User: A binder has to shed water from a protein surface and replace it with something better, which is hard where greasy side chains lie among charged ones. How can a nanobody manage that on such a patch of archaeal peptidyl-tRNA hydrolase?

Target: MKQAIVARADLNMGEGKLAAQVAHAALMAYEDADRQSQSAWKGSGQKKVVLQADGEAALFKLADKAEREGLPHAIVRDAGHTELEPGTVSALAIGPASEGAIDRVTGDLSLY

Starting nanobody: EVQLVESGGGVVQPGRSLRLSCAASGFTFRYFNMHWVRQAPGKGLEWIGNILYKGKTNYNPSLKSLVTISRDDSTNTLYLQMNSLRAEDTAIYYCARGGGSDGPPTVDGLNYWGKGTLVTVSS

This is the structural model for those sequences.
Amino acid sequence: MKQAIVARADLNMGEGKLAAQVAHAALMAYEDADRQSQSAWKGSGQKKVVLQADGEAALFKLADKAEREGLPHAIVRDAGHTELEPGTVSALAIGPASEGAIDRVTGDLSLY
Amino acid sequence: EVQLVESGGGVVQPGRSLRLSCAASGFTFRYFNMHWVRQAPGKGLEWIGNILYKGKTNYNPSLKSLVTISRDDSTNTLYLQMNSLRAEDTAIYYCARGGGSDGPPTVDGLNYWGKGTLVTVSS
């Protein structure tokens, strides 16, 4: 069981903001998962990988693929702090699910 | 350029129902949370409710029995159904796109707004 979190590298978020967006994504995708997946992931240590992508379209393409695969997922939007446009799509979390299922969607992406 | 255009407002008699529409363009509508907000004459903004991009709805508890929010992602349209309208429902009704992913659903987190549509409930 793992969760993959895809964050926008092209936004040049500060470390604190990136960490907060990743944390939001992890919680939101967990809440989208069924109770069995939630319990299995929590009981096995809540494994996460943080990956990178450029552009909002890349995140939406991955979200569409996660939806077609029946995977829990959530899109995170920034509240509009700093120089970023309000509602900027900043991260996508996929899972918790089996590592094989996650890798089918995100296996081409680089670590952050 | 994000655009939100409300329609369906007008003069309506008390006790009647009305459906407002909000046409969205300039963004991938299906992936955004959408909100309805109103402002009665001389009053502040009042959040009515939202519909999340996966379809879950949340409502202002004081309005929950009177309104229903829905969306049609194939036509990029947000809807507000209002029932049993009263004079106090006279307001400008706005649709808005949500900005943040967490925190309470408040008007402070809404980053793109339509120009509004006027609903007047009058005998």
């Amino acid at each position: 069981m793992k969760q993959a979190i895809v964050a926008r590298a092209d936004l040049n978020m500060g470390e604190g903001k990136l960490a907060a967006q990743v944390a939001h994504a992890a919680l939101m995708a967990y809440e989208d998962a069924d109770r069995q997946s939630q319990s299995a992931w929590k009981g096995s240590g809540q494994k996460k990988v943080v990956l990178q992508a450029d552009g909002e379209a890349a995140l939406f393409k991955l979200a569409d693929k996660a939806e077609r695969e029946g995977l829990p997922h959530a899109i995170v939007r920034d509240a509009g702090h700093t120089e970023l446009e309000p509602g900027t799509v900043s991260a996508l979390a996929i899972g918790p699910a089996s590592e094989g299922a996650i890798d089918r969607v995100t296996g081409d992406l680089s670590l952050y | 350029e994000v655009q939100l255009v409300e329609s369906g407002g007008g003069v309506v008699q008390p006790g009647r129902s009305l459906r407002l529409s909000c046409a969205a363009s300039g963004f991938t509508f299906r992936y955004f949370n959408m909100h309805w907000v109103r402002q009665a004459p001389g009053k502040g903004l009042e959040w009515i409710g939202n519909i999340l991009y996966k379809g879950k709805t949340n409502y202002n508890p004081s309005l929950k029995s009177l309104v229903t929010i829905s969306r049609d992602d194939s036509t990029n349209t947000l809807y507000l159904q209002m029932n049993s309208l009263r004079a106090e429902d006279t307001a400008i009704y706005y649709c808005a796109r949500g900005g943040g992913s967490d925190g309470p659903p408040t008007v402070d987190g809404l980053n793109y707004w339509g120009k509004g549509t006027l609903v007047t409930v009058s005998s």

Advisor: Comparing mutants offers clues. Every statement about binding here comes from predicted structures, with nothing measured. Each mutant is judged against the template, the best design so far, beginning with your nanobody, which has no reliable pose on the target. Numbering is sequential along each chain and follows no antibody scheme.

User: Assess whether Tyr31Trp/Gly99Ala damages binding to the target.

Advisor: It doesn't; predicted binding improves, and this becomes the template. A definite pose emerges, with Trp31 in CDR1 against the target's Phe60, Ala63, Asp64, His73 and Ile75. It hydrogen-bonds to Asp64 and, through its backbone, to target Arg77. Ala99 in CDR3 touches target Pro86. The broad indole plausibly suits this partly greasy, partly polar surface, though either substitution may contribute.

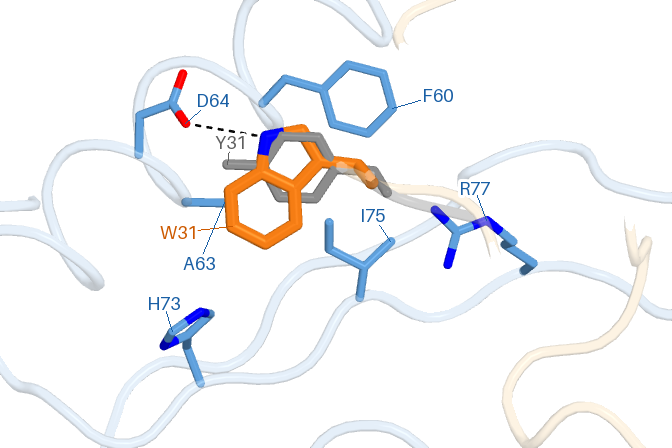
Tyr31Trp, with the old side chain gray, the new one orange, and target residues including Phe60, Asp64 and His73 blue. Each close-up shows one of several predicted models, with close polar atoms joined by dashes; only those that persist from model to model count as bonds in the text.

User: Is binding preserved, improved, or reduced following Trp31Tyr/Ser101Thr?

Advisor: Reduced, in the prediction, so the template stays. Tyr31 keeps most of tryptophan's contacts but loses target His73. Thr101 in CDR3 still touches target Met28, adding His24 and a hydrogen bond to the Arg77 backbone. Elsewhere, binder Arg30 trades target Glu67 for Asp64, and binder Phe32 leaves Arg77. The smaller ring may cost more than threonine recovers.

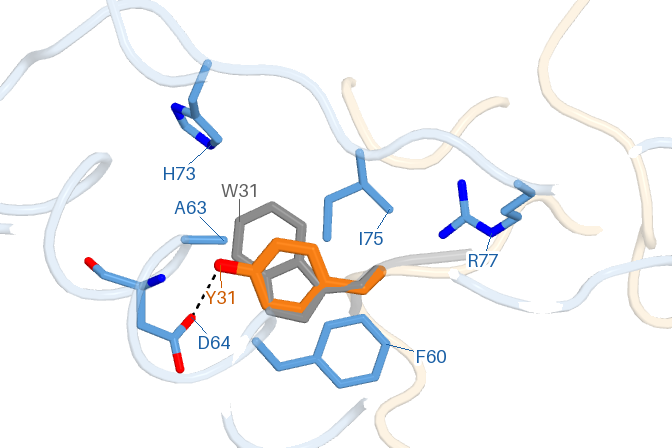
Trp31Tyr beside target Phe60, Asp64, His73 and Ile75.

User: Is the interaction likely to be reinforced by Ala99Leu/Ser101Gln?

Advisor: No, it is predicted to stay about the same, and neither substitution is kept. Leu99 extends alanine's contact with target Pro86 to Gly87, while Gln101 retains target Met28 and hydrogen-bonds to the Arg77 backbone. These added contacts bring no evident benefit.

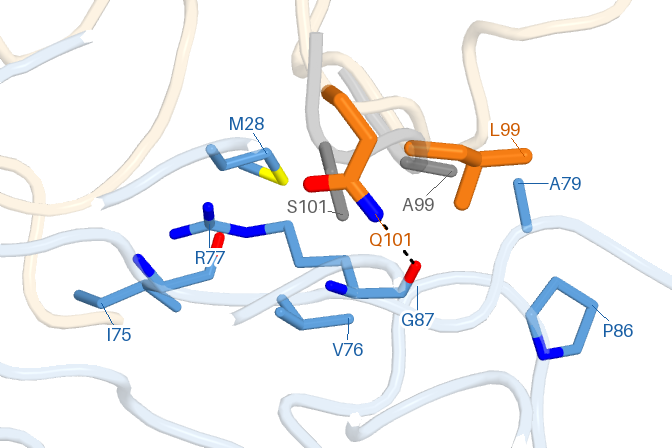
Ala99Leu/Ser101Gln near target Met28, Arg77, Pro86 and Gly87.

User: Tell me whether Tyr53Met/Lys54Ser/Ser101Gln affects how the nanobody binds.

Advisor: It seems to: predicted binding weakens sharply, leaving no dependable pose. In the template's CDR2, Tyr53 hydrogen-bonds to the target's Ile75 backbone, while Lys54 forms a salt bridge with target Asp32 and hydrogen bonds with His73. Since Gln101 is tolerated in the previous mutant, the CDR2 changes are the likelier cause.

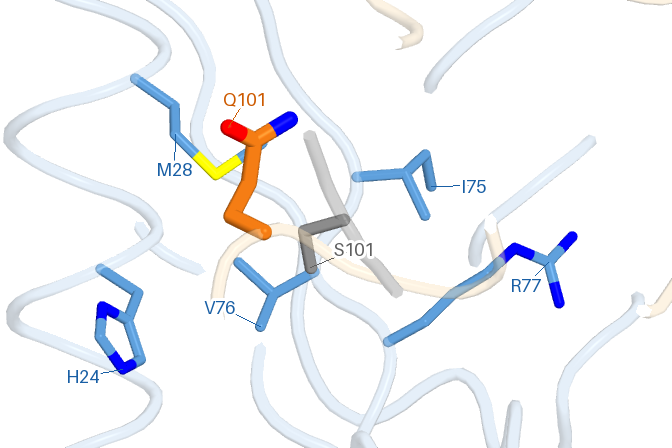
Ser101Gln near target His24, Met28 and Arg77.

User: Assess whether Thr28Tyr/Trp31Asn/Lys54Leu damages binding.

Advisor: It does; modelled binding suffers badly, and the nanobody's placement becomes uncertain. Thr28 in CDR1 touches target Phe60 in the template. Asparagine has much less surface than Trp31, and leucine cannot replace Lys54's salt bridge, so several losses may combine.

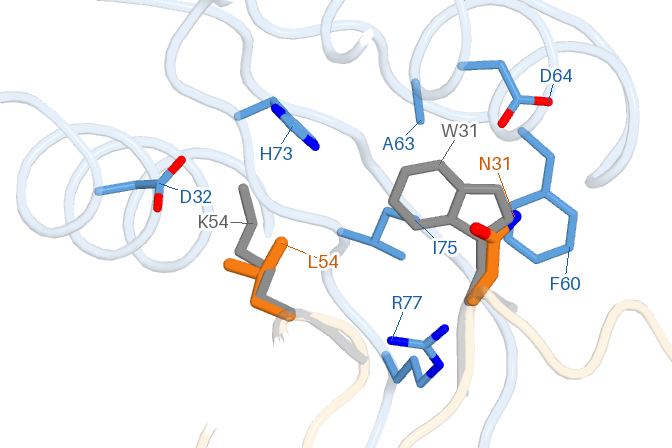
Trp31Asn/Lys54Leu laid onto the template's pose, near target Asp32, Phe60 and His73.

User: Is binding preserved, improved, or reduced following Trp31Lys/Lys54Gln/Ala99Lys?

Advisor: Greatly reduced, by prediction, with no convincing pose. Lysines replace the indole against target Phe60 and the methyl against Pro86, while glutamine removes the charge paired with target Asp32. Positive charge probably helps only where it is well placed, even with acids nearby.

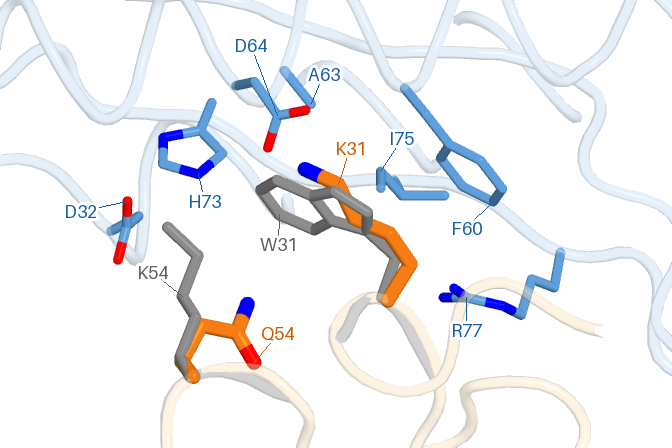
Trp31Lys/Lys54Gln laid onto the template's pose, near target Asp32, Phe60 and Asp64.

User: Is the interaction likely to be reinforced by Thr28Val/Trp31Tyr/Lys56Gly?

Advisor: No, it is predicted to be undermined, and the pose is unresolved. Lys56 in CDR2 has no lasting target contact to lose, whereas Thr28 and Trp31 both touch target Phe60. Shrinking the indole is again a suspect, although glycine could also loosen CDR2.

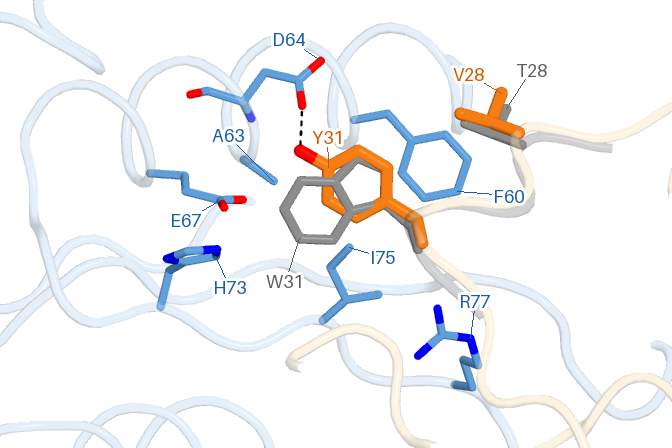
Thr28Val/Trp31Tyr beside target Phe60, Asp64 and His73.

User: Tell me whether Phe32Asp/Asn111Tyr affects binding.

Advisor: It seems to: predicted binding improves, making this the template. The binder's Phe32 lies against target Phe60 and Arg77; aspartate instead forms a salt bridge with that arginine. In CDR3, Tyr111 exchanges asparagine's hydrogen bond to the target's Pro86 backbone for packing against Pro86 and Gly87. Either new pairing could explain the gain. The pose also shifts: binder Tyr53 settles against target Ile75, binder Ala99 leaves Pro86, and binder Arg97 approaches Arg77, a possible repulsion.

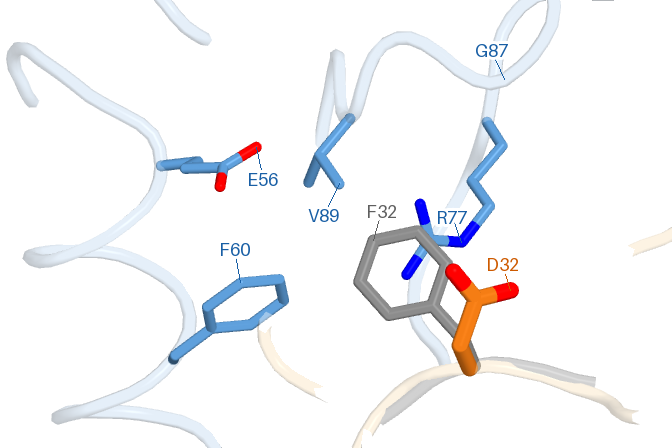
Phe32Asp near target Phe60 and Arg77.

User: Assess whether Thr28Val/Trp31Tyr/Tyr111Asn damages binding.

Advisor: It does; computed binding suffers. Val28 keeps the contact with target Phe60, but Tyr31 loses His73, and Asn111 gives up ring packing for its former bond to the target's Pro86 backbone. The pose moves, and binder Arg30 loses its salt bridge to target Glu67. Reduced aromatic coverage is a plausible cause.

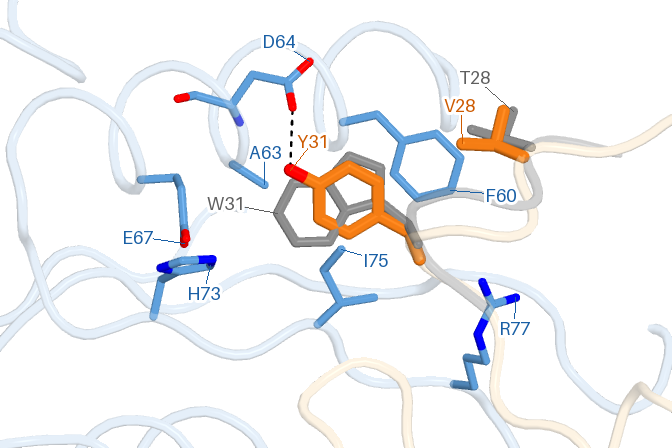
Thr28Val/Trp31Tyr with target Phe60, Glu67 and His73.

User: Is binding preserved, improved, or reduced following Lys54Tyr/Tyr111Asn?

Advisor: Much reduced in the model, with no trustworthy pose. The template's salt bridge to target Asp32 and its ring against Pro86 and Gly87 are both removed. Other designs hold a pose with Asn111, which suggests that losing Lys54 matters more.

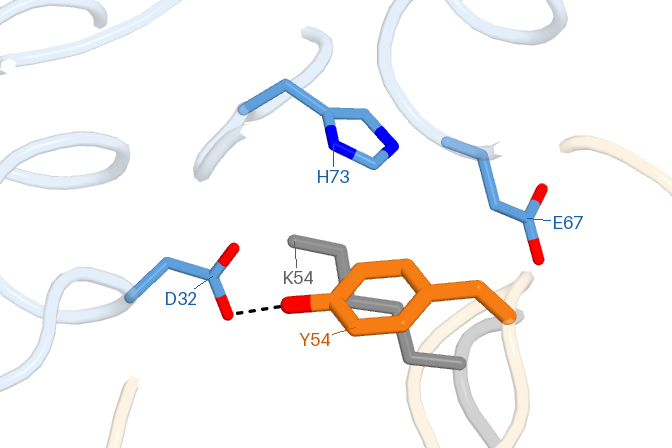
Lys54Tyr near target Asp32, Glu67 and His73.

User: Is the interaction likely to be reinforced by Arg30Tyr/Tyr53Phe?

Advisor: No, it is expected to be severely undermined, and no clear pose emerges. Tyrosine cannot reproduce the salt bridge from CDR1's Arg30 to target Glu67, and phenylalanine lacks the hydroxyl with which Tyr53 presumably bonds to the target's Ile75 backbone. Either polar link could be important.

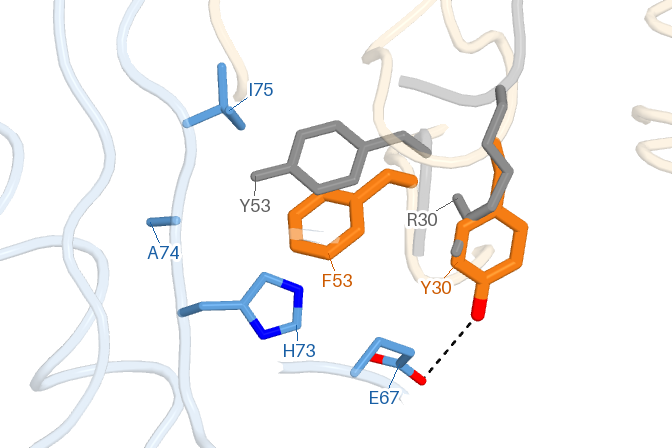
Arg30Tyr/Tyr53Phe near target Glu67, His73 and Ile75.

User: Tell me whether Thr28Phe/Tyr111Glu affects binding.

Advisor: It seems to: predicted binding weakens greatly. In a shifted pose, Phe28 reaches target Ala57 as well as Phe60, but Glu111 only grazes target Pro86 and Gly87. That stretch offers a carboxylate no countercharge, so it may suit a flat ring better. The bulkier Phe28 could also contribute.

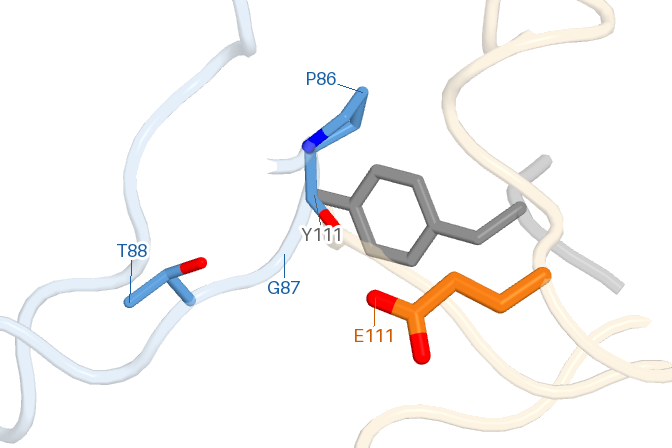
Tyr111Glu beside target Pro86, Gly87 and Thr88.

User: Assess whether Arg30Lys/Ala99Leu damages binding.

Advisor: It doesn't; modelled binding improves, and both substitutions enter the template. Lys30 forms salt bridges with target Asp64 and Glu67, where arginine reaches only Glu67. Leu99 meets target Arg77 and Ala79, where alanine has no steady partner. Binder Trp31 also gains packing against Glu67, and binder Asp32 against Arg77. Leu99 brings no gain earlier alongside Gln101, but its contacts differ here, so lysine cannot take sole credit.

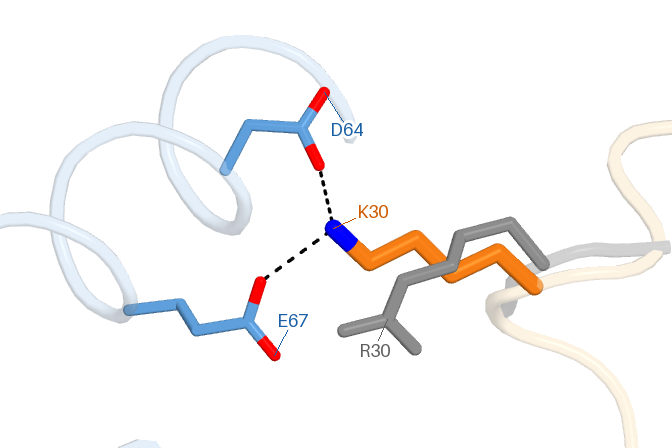
Arg30Lys beside target Asp64 and Glu67.

User: Is binding preserved, improved, or reduced following Thr28Val/Pro104Gly/Leu110Val?

Advisor: Improved, according to the prediction, and this becomes the template. Val28 touches target Phe60 as threonine does, and CDR3 positions 104 and 110 have no persistent target contact before or after. The contacts don't explain the gain. Val28 also appears in two mutants with weaker predicted binding, both carrying Tyr31.

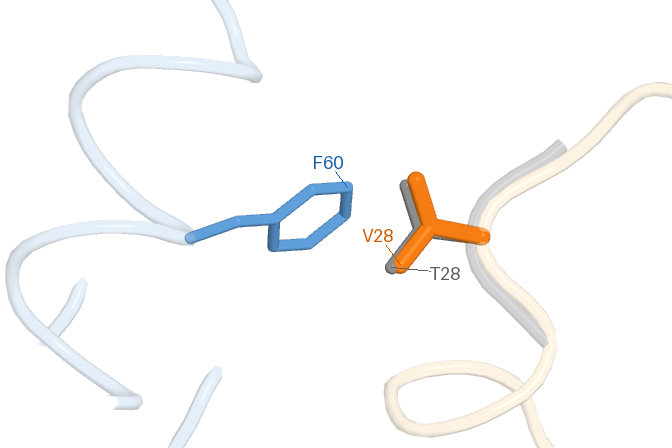
Thr28Val beside target Phe60.

User: Is the interaction likely to be reinforced by Val28Asp/Tyr111Lys?

Advisor: No, the prediction has it heavily undermined, without a settled pose. Charges replace the valine against target Phe60 and the ring against Pro86 and Gly87. Stripping water from a charged group is costly without an opposite charge to meet it, which may apply at both spots.

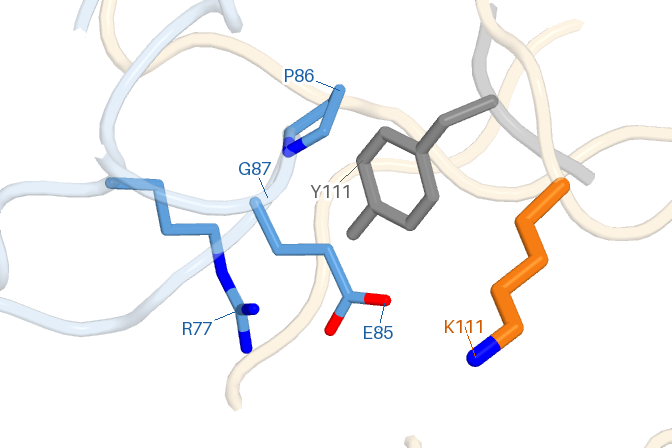
Tyr111Lys near target Glu85, Pro86 and Gly87.

User: Tell me whether Trp31Val/Leu99Tyr affects binding.

Advisor: It seems to: computed binding falls steeply, and the nanobody cannot be placed reliably. Valine is probably too small to span the target's helix at Phe60 and strand at Ile75 as Trp31 does. Tyrosine may also fit poorly where Leu99 touches target Ala79.

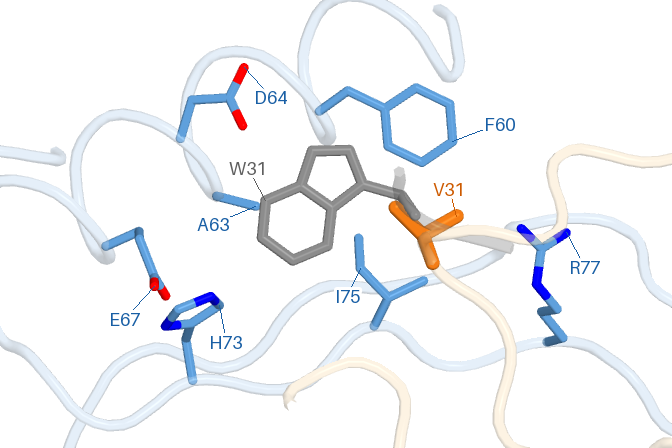
Trp31Val among target Phe60, Asp64, His73 and Ile75.

User: Assess whether Lys54Tyr/Tyr111Ile damages binding.

Advisor: It does; predicted binding suffers greatly, and no credible pose remains. Tyr54 cannot form lysine's salt bridge with target Asp32, and isoleucine, though greasy, lacks a flat face for target Pro86 and Gly87. Every mutant lacking Lys54 loses its pose, which suggests an anchoring role, although none changes it alone.

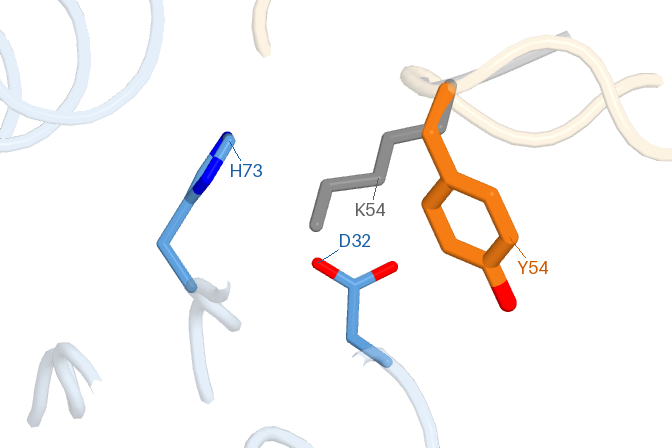
Lys54Tyr laid onto the template's pose, near target Asp32 and His73.

User: Which design comes out best, and what does this target want from a binder?

Advisor: The best carries Thr28Val/Arg30Lys/Tyr31Trp/Phe32Asp/Gly99Leu/Pro104Gly/Leu110Val/Asn111Tyr. It is predicted to bind far better than the starting nanobody, with a confidently modelled interface.

Its sequence: EVQLVESGGGVVQPGRSLRLSCAASGFVFKWDNMHWVRQAPGKGLEWIGNILYKGKTNYNPSLKSLVTISRDDSTNTLYLQMNSLRAEDTAIYYCARGLGSDGGPTVDGVYYWGKGTLVTVSS

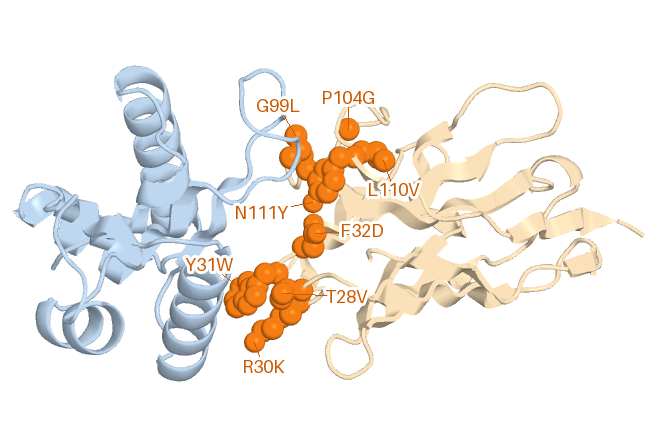
The whole final complex, with the target pale blue, the binder pale orange, and side chains that differ from the start as orange spheres.

The predictions favor a large aromatic side chain surrounded by matched charges. Binder Trp31 spans the target's helix and strand, from Phe60 to His73 and Ile75. Around it, binder Lys30 pairs with target Asp64 and Glu67, binder Asp32 with target Arg77, and binder Lys54 with target Asp32.

They also favor binder Tyr53 for packing and hydrogen bonding at target Ile75, and a flat ring at binder position 111 over target Pro86 and Gly87. Moderate hydrophobic side chains, the binder's Val28 and Leu99, fit against target Phe60 and Ala79 respectively, though their individual value is less clear.

Because the substitutions come in groups, each preference is an inference. The predictions argue against shrinking Trp31, removing the positive charge at binder positions 30 or 54, dropping Tyr53's hydroxyl, or putting charges at binder positions 28 and 111.